Scientist: The target is the hydrogenase maturation factor HypA from a Chloroflexota bacterium.

Target sequence: MHEGALTEDLFEHVLIHAKEANARRVARVKVTIGALSDATPDSIKFYFDALAPGTLAEGAALEFESAPGLAHCVACNKDVEIDELYAACPDCGAFPLKVTRGNGVYLSSLEVETDEAKHEHIHK

Starting minibinder: PNNFGSARAAMAQRMLNFAFENLPPSEMAELRRFIEEHRGDQDAIEDKIIEFYVDLKKRLGLQ

Predicted starting complex, target first:
């Protein structure tokens, strides 16, 4: 299932950033899911929670936000909202559009704890 | 980067934009018609975009 593979990549990035921050533990992971992605909070949480035991990310709280699918229309010279990849502009019919947001799953931020009892907010 | 699970689609989007800038209008219209005819089959659409891109790069002498 491709949601398993994307979650493994996300998980590895979380661990890389946590180790770079000298974290003792990952407390919170904020994930933004684009409207053009077929991933869901439940599936990402399922795989993340399967990967986390025995790592710095064990017990981390996952928070999910959504982001709209946005693309730039050169003909209209503006961003338009789209609900599928490879859409034409809903306002003028121009094609192709340049997708600018909402086509994937994003690591928005990471909250970690260090040995100095600090919470550090690592924004990505 | 922080954009997970979208690598193939992101690559195909860049290839499509390159094709739009470099294909003759009749070939771009052919690609657009294919996309419209195959709505709902994202894999088929992306395979066709890649095919046009690869052929276009060869014609332009790019790697």
């Amino acid at each position: 299932m491709h949601e398993g593979a994307l979650t493994e990549d996300l998980f590895e990035h979380v661990l890389i950033h946590a180790k770079e921050a000298n974290a003792r533990r990952v407390a919170r992971v904020k994930v933004t899911i684009g409207a053009l992605s077929d991933a869901t909070p439940d599936s990402i949480k399922f795989y993340f929670d399967a990967l986390a035991p025995g790592t710095l990310a064990e017990g981390a709280a996952l928070e999910f936000e959504s982001a709209p699918g946005l693309a730039h229309c050169v003909a209209c010279n503006k961003d338009v909202e789209i609900d599928e990849l490879y859409a034409a502009c809903p306002d003028c019919g121009a094609f192709p559009l340049k997708v600018t947001r909402g086509n994937g799953v994003y690591l928005s931020s990471l909250e970690v704890e260090t040995d100095e009892a600090k919470h550090e907010h690592i924004h990505k | 980067p922080n954009n997970f699970g979208s690598a193939r689609a992101a690559m195909a989007q860049r290839m499509l934009n390159f094709a739009f800038e470099n294909l003759p209008p009749s070939e771009m219209a052919e690609l657009r018609r294919f996309i419209e005819e195959h709505r709902g089959d994202q894999d088929a659409i992306e395979d066709k975009i890649i095919e046009f891109y690869v052929d276009l790069k060869k014609r332009l002498g790019l790697q």

Every structure and outcome here comes from computational prediction, not measurement.

What does L16P/F20L do?

Colleague: It is predicted to weaken binding. In the binder's first helix, Leu16 and Phe20 cover the target's Phe95 and Pro96, and Leu16 also meets Tyr86. The mutant cannot be placed reliably. Proline may disrupt the helix and leucine offers less surface than phenylalanine, but their effects can't be separated.

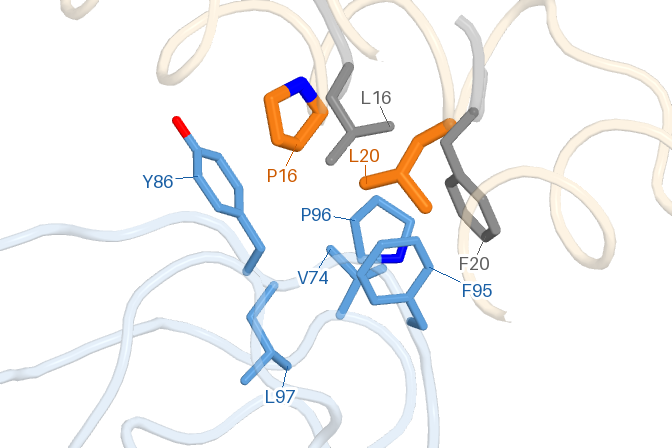
L16P/F20L near the target's Tyr86, Phe95 and Pro96, with old side chains gray, new ones orange and target residues blue. These views use one predicted model apiece and draw its polar contacts as dashes; the text goes by what most predictions agree on, which may be fewer bonds.

Scientist: And S6V/I45G?

Colleague: A large predicted loss, with no dependable bound structure. The binder's loop residue Ser6 has no steady contact, whereas Ile45, in the third helix, rests against the target's Tyr86. Glycine removes that side chain and tends to loosen helices, which makes it the likelier cause.

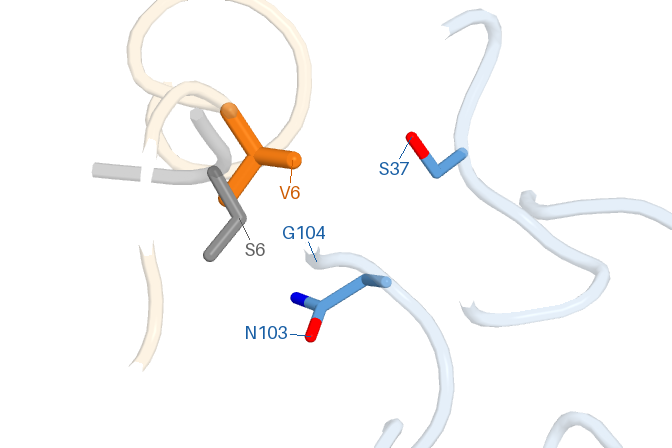
S6V beside the target's Ser37, Asn103 and Gly104.

Scientist: How about F4I/Q13F?

Colleague: It is predicted to bind worse. Phe4, on the binder's short strand, lies against the target's Asp9, Leu10 and His13 and makes backbone hydrogen bonding with Val105. The binder's Gln13, in the first helix, touches the target's Tyr86 and Val99. Losing one ring or making room for another could be costly, though the mutant's placement is too uncertain to tell.

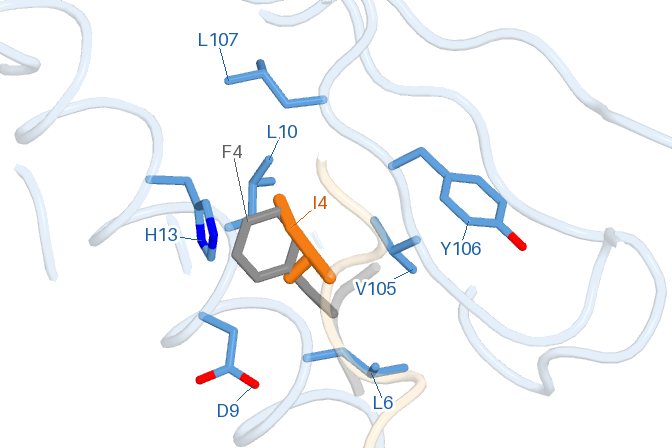
F4I among the target's Leu6, Asp9, Leu10, His13 and Val105.

Scientist: What happens with N3D/I35L?

Colleague: Binding is predicted to weaken. The binder's strand residue Asn3 leans on the target's Tyr106, and Ile35, in the second helix, on Phe95. Either the added charge or the altered branching might fit poorly, but there is no trustworthy model of the new contacts.

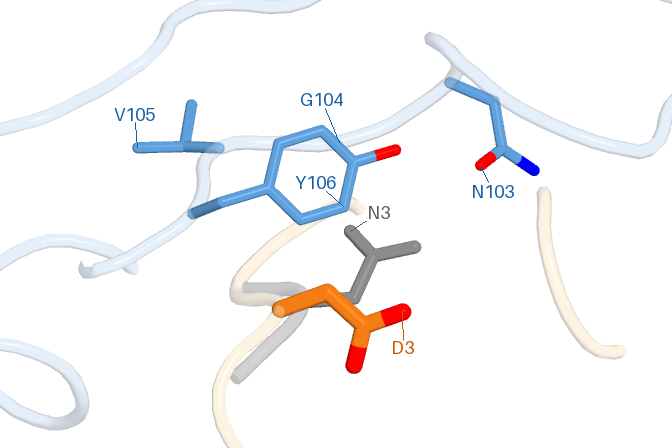
N3D near the target's Asn103 and Tyr106.

Scientist: And R39A/Q42F/I45M?

Colleague: That is a predicted loss. The binder's loop residue Arg39 hydrogen-bonds to the target's backbone at Leu85 and Tyr86, which an alanine side chain cannot do. In the third helix, Gln42 grazes those same residues and Ile45 sits against Tyr86. The mutant's position is unresolved, and no single change can be blamed.

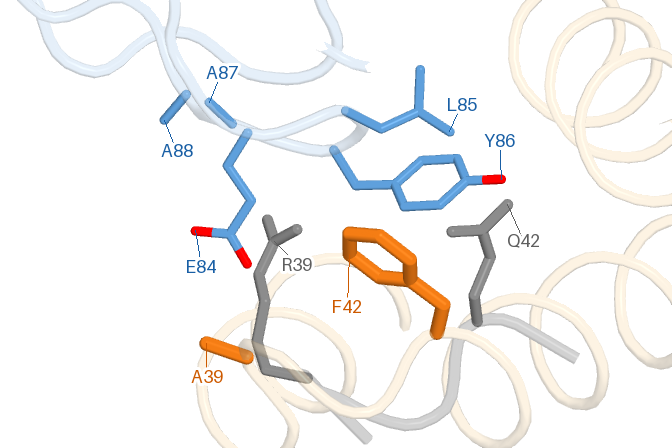
R39A/Q42F beside the target's Glu84, Leu85 and Tyr86.

Scientist: What about N3Q/A9Y/R32Y?

Colleague: Predicted binding is about the same, so the starting design remains the baseline. The binder's Gln3 keeps the target's Tyr106 and adds a hydrogen bond to Asn103. In the first helix, Tyr9 reaches the target's Leu85, Tyr86, Val99 and Asn103, well beyond alanine's range. In the second, Tyr32 keeps Phe95 and gains Ala88 but loses arginine's bond to the Gly93 backbone. Gains and losses may cancel.

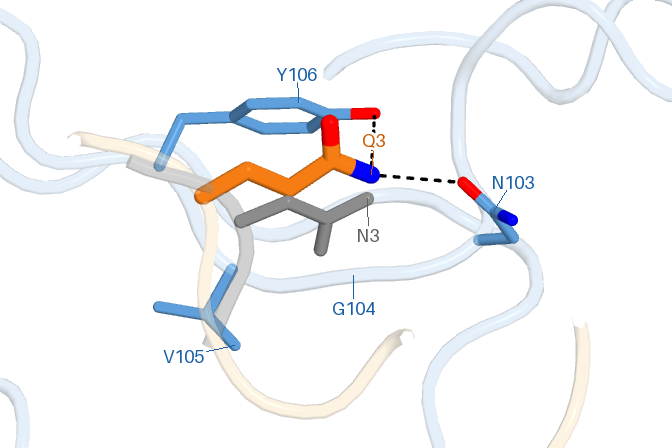
N3Q near the target's Asn103 and Tyr106.

Scientist: And R39L/E46K?

Colleague: There is little predicted difference, and the baseline stays. The binder's Leu39 replaces arginine's hydrogen bonds with contact against the target's Glu84 and Tyr86. In the third helix, Lys46 only brushes Tyr86, to which glutamate was hydrogen-bonded. The binder's Gln42 gains a bond to the target's Leu36 backbone, which may compensate.

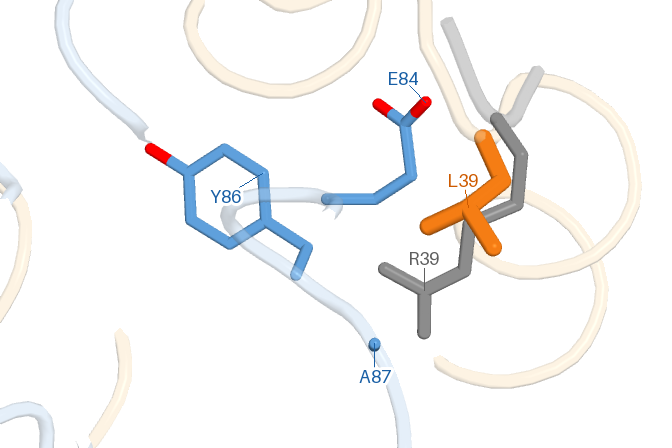
R39L near the target's Glu84 and Tyr86, with the old binder overlaid on the new pose.

Scientist: What does Q13M/N17H do?

Colleague: It is predicted to strengthen binding and becomes the baseline. Both sit in the binder's first helix. Met13 lies against the target's Leu85 and Tyr86, where glutamine met Tyr86 and Val99. Asn17 only skimmed the target, but His17 contacts Pro96 and Lys98 and hydrogen-bonds to the Leu97 backbone. Methionine plausibly suits its hydrophobic neighbours, while histidine offers both a flat ring and a bonding group.

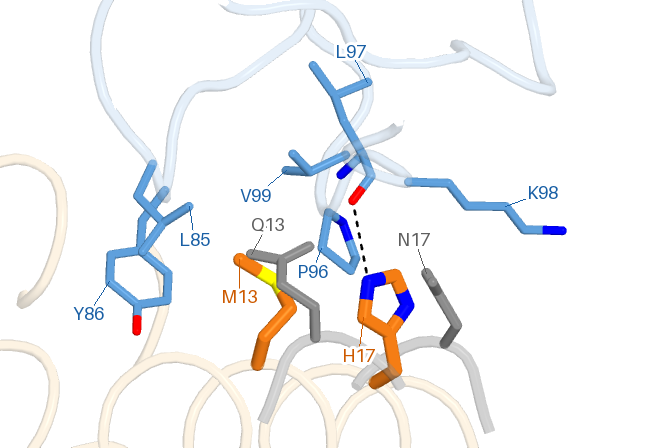
Q13M/N17H against the target's Leu85, Tyr86, Pro96, Leu97 and Lys98.

Scientist: Then M13Q/S26E?

Colleague: Predicted binding hardly moves, so the baseline keeps Met13 and Ser26. The restored Gln13 touches the target's Leu85, Tyr86 and Val99 only lightly, and the binder's position 26, in the second helix, has no steady contact either way. This suggests His17 supplies much of the preceding gain, unless Glu26 masks a loss.

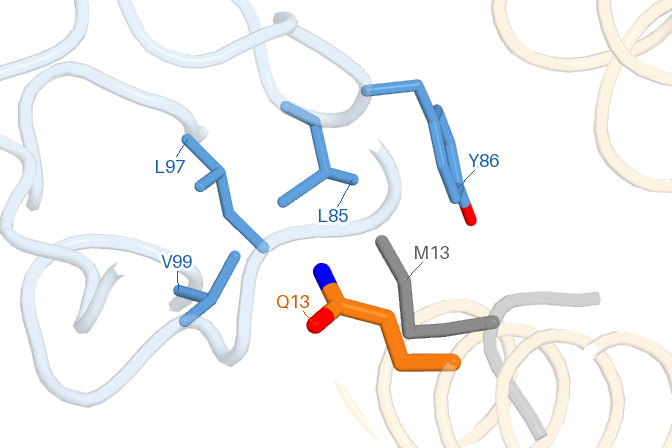
M13Q near the target's Leu85, Tyr86 and Val99.

Scientist: How does G5V/H38N fare?

Colleague: It gives a predicted gain, and both changes are carried forward. In the loop after the binder's strand, Gly5 only grazed the target's Leu6 and Gly104, while Val5 settles against Asn103. Valine may also stiffen that loop, although the binder's Phe4 loses its side-chain contact with Val105. Position 38, in the second helix, has no lasting contact before or after, but an indirect contribution is possible.

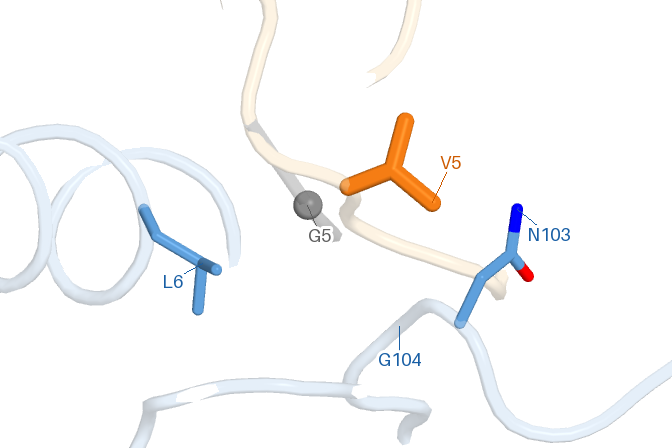
G5V beside the target's Leu6, Asn103 and Gly104.

Scientist: And N3H/F4M/V5S?

Colleague: The mutant is predicted to bind worse. The binder's His3 keeps the target's Tyr106 and adds a hydrogen bond to Asn103. Met4 preserves the backbone pairing and most of phenylalanine's neighbours, losing Leu6 while gaining contact with Val105 and Tyr106. Ser5 merely brushes Asn103. The new contacts may not make up for losing an aromatic ring and valine's hydrophobic surface.

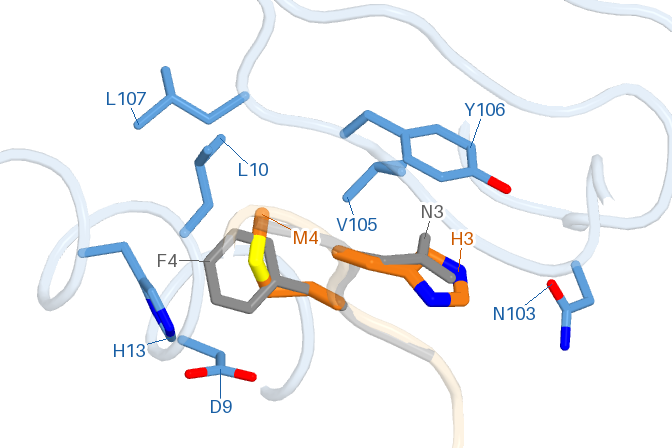
F4M/N3H near the target's Leu10, His13, Asn103, Val105 and Tyr106.

Scientist: What about N3F/A12F?

Colleague: Binding is predicted to weaken sharply. The binder's Phe3 meets the target's Tyr106 as asparagine did, and Phe12, in the first helix, is as marginal to Tyr86 as alanine was. The binder's Pro1 loses the target's His13, but the contacts don't explain so large a drop. A ring replacing alanine might strain the binder's own fold.

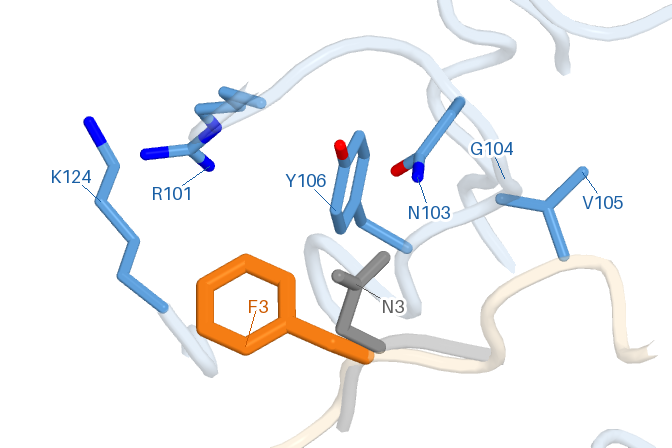
N3F near the target's Asn103 and Tyr106.

Scientist: And M28K/Q42N/K57R?

Colleague: This is predicted to bind better, and all three enter the baseline. In the binder's third helix, Gln42 only skimmed the target's Leu36, Leu85 and Tyr86, whereas the shorter Asn42 nestles against Tyr86. Positions 28 and 57, in the second and third helices, have no steady contact before or after. A closer fit around the tyrosine is a plausible reason, though Asn42 isn't isolated.

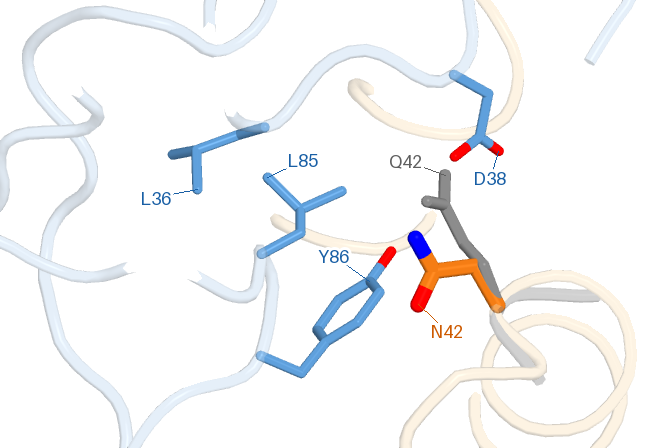
Q42N beside the target's Leu36, Leu85 and Tyr86.

Scientist: What comes of M13N/R32K?

Colleague: A predicted loss. The binder's Asn13 gives up the target's Leu85 and Tyr86 and only grazes Leu97. Lys32 still lies along Phe95 but lacks arginine's hydrogen bond to the Gly93 backbone, so keeping the charge doesn't keep the interaction. Tyr32 also lacked that bond in a mutant that held level, so the shorter side chain at 13 may matter too.

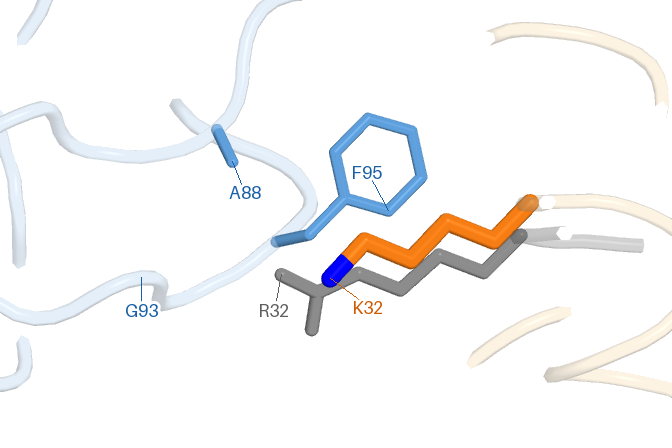
R32K near the target's Gly93 and Phe95.

Scientist: How about V5I/F20V?

Colleague: It is predicted to weaken binding. The binder's Ile5 retains the target's Asn103, and Val20 retains Phe95 and Pro96, while the binder's Arg39 loses the salt bridge to Glu84 that it makes in the baseline. Valine probably covers the target's rings less fully than phenylalanine, and it is less comfortable in a helix.

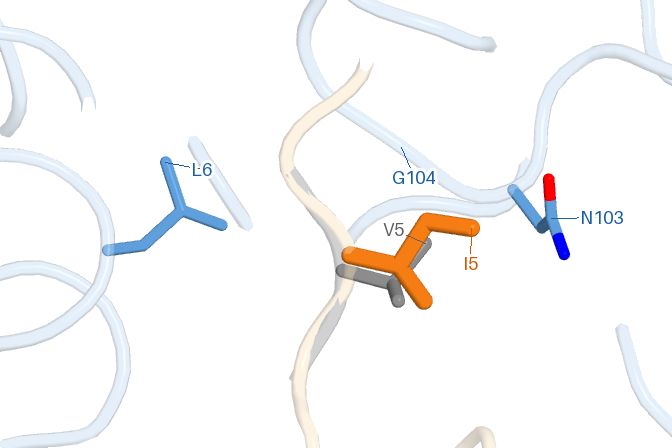
V5I beside the target's Leu6, Asn103 and Gly104.

Scientist: And N3A/M13V/H17W?

Colleague: Predicted binding is weaker. The binder's Ala3 still touches the target's Tyr106, but Val13 loses Leu85 and scarcely reaches Tyr86. Trp17 spreads over Pro96, Leu97 and Lys98 without histidine's hydrogen bond to the Leu97 backbone. That bond may be worth more than a bigger ring, though the other changes could share the cost.

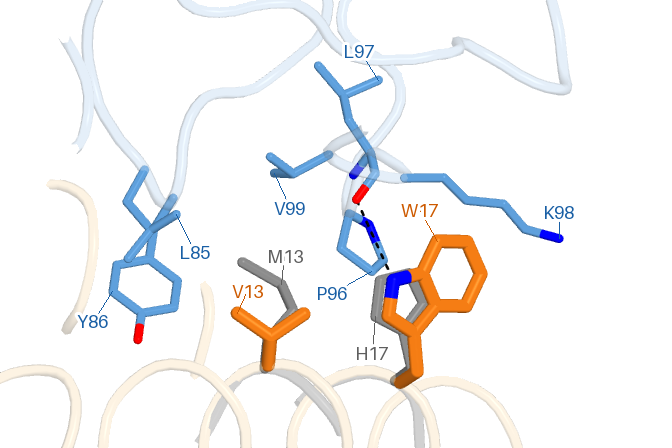
H17W/M13V near the target's Leu85, Tyr86, Pro96, Leu97 and Lys98.

Scientist: What does A9N/L16F do?

Colleague: It is predicted to bind far worse. The binder's Asn9 loses alanine's faint contact with the target's Leu85 and Tyr86. Phe16 keeps leucine's partners, Tyr86, Phe95 and Pro96, but its neighbours suffer: His17 loses its bond to Leu97, Asn42 leaves Tyr86, and Ile35 shifts from Phe95 to Tyr86. The larger ring may be wedging the interface out of shape.

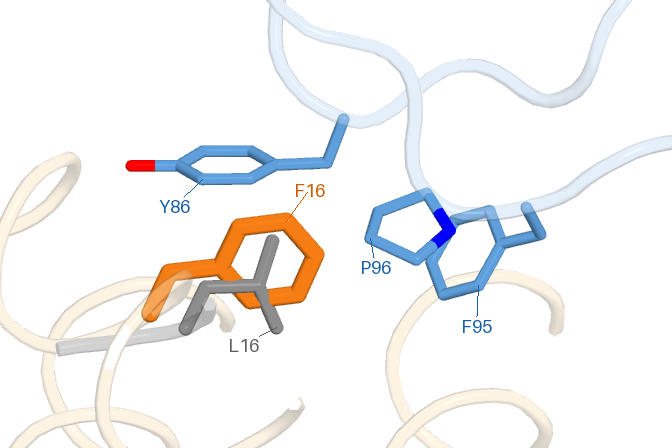
L16F among the target's Tyr86, Phe95 and Pro96.

Scientist: And M13Q/I45F?

Colleague: The predicted loss is large. The binder's Gln13 makes only glancing contacts around the target's Leu85 and Tyr86, and Phe45 touches Tyr86 as isoleucine did. Since M13Q was tolerated alongside S26E, I45F is the likelier cause. Its ring may crowd the tyrosine or the binder's core, though the contacts don't show this.

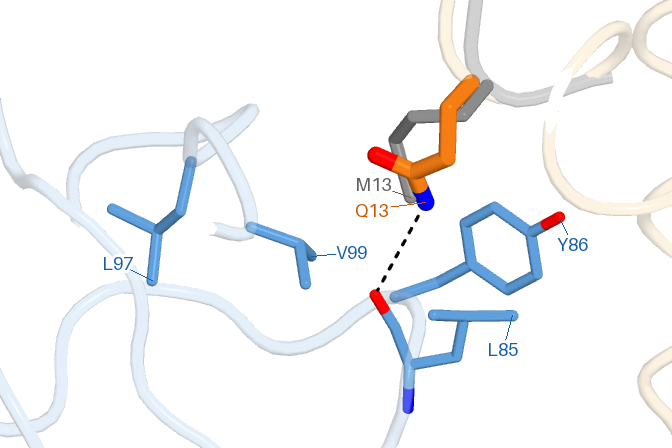
M13Q near the target's Leu85, Tyr86, Leu97 and Val99.

Scientist: What about F4V/F20Y?

Colleague: That mutant is predicted to bind worse. The binder's Val4 keeps the backbone pairing with the target's Val105 and still touches Leu6 and Asp9, but no longer reaches Leu10 or His13. Tyr20 keeps Phe95 and Pro96. Lost reach at position 4 seems the simpler explanation, though the added hydroxyl could also cost something.

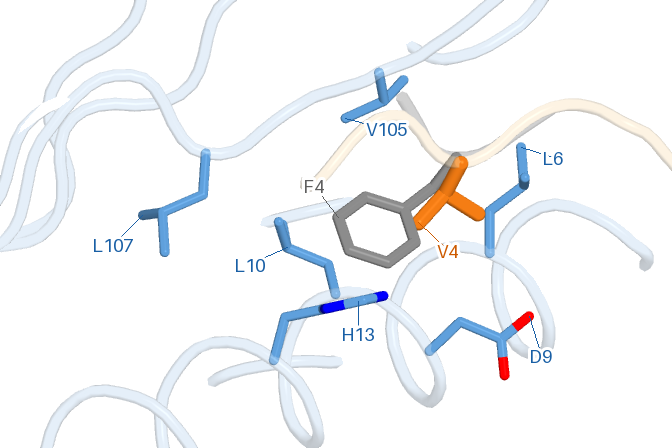
F4V among the target's Leu6, Asp9, Leu10, His13 and Val105.

Scientist: Which design comes out best overall?

Colleague: The one carrying G5V/Q13M/N17H/M28K/H38N/Q42N/K57R. It is predicted to bind far better than the start, with a confidently modelled interface.

Final sequence: PNNFVSARAAMAMRMLHFAFENLPPSEKAELRRFIEENRGDNDAIEDKIIEFYVDLRKRLGLQ

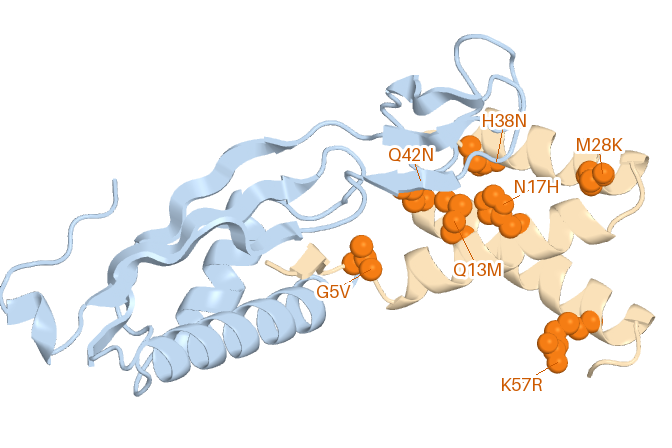
The final complex, with the target pale blue, the binder pale orange and side chains that differ from the start as orange spheres.

Scientist: So what does this target want from a binder?

Colleague: The predictions favor a binder that grips two areas. In one, a short strand pairs through Asn2 and Phe4 with the backbone of the target's Leu107 and Val105. Phe4's ring reaches the target's helix at Leu10 and His13, and the small hydrophobic Val5 meets Asn103.

In the other, the binder's helices surround the target's Tyr86, Phe95 and Pro96. The predictions favor medium aliphatic side chains at binder positions 16, 35, 45 and 49, phenylalanine at 20, a compact asparagine at 42, and methionine or glutamine at 13. Polar groups secure the edges: His17 bonds to the Leu97 backbone, Arg32 to the Gly93 backbone, Arg39 to Glu84 and the Tyr86 backbone, and Glu46 to Tyr86, although the last two binder residues appear replaceable together.

They argue against proline or glycine at the helical contacts, smaller side chains at 4 and 20, and new aromatic rings at 12, 16 or 45. Because every mutant combines changes, these preferences at individual positions remain inferences.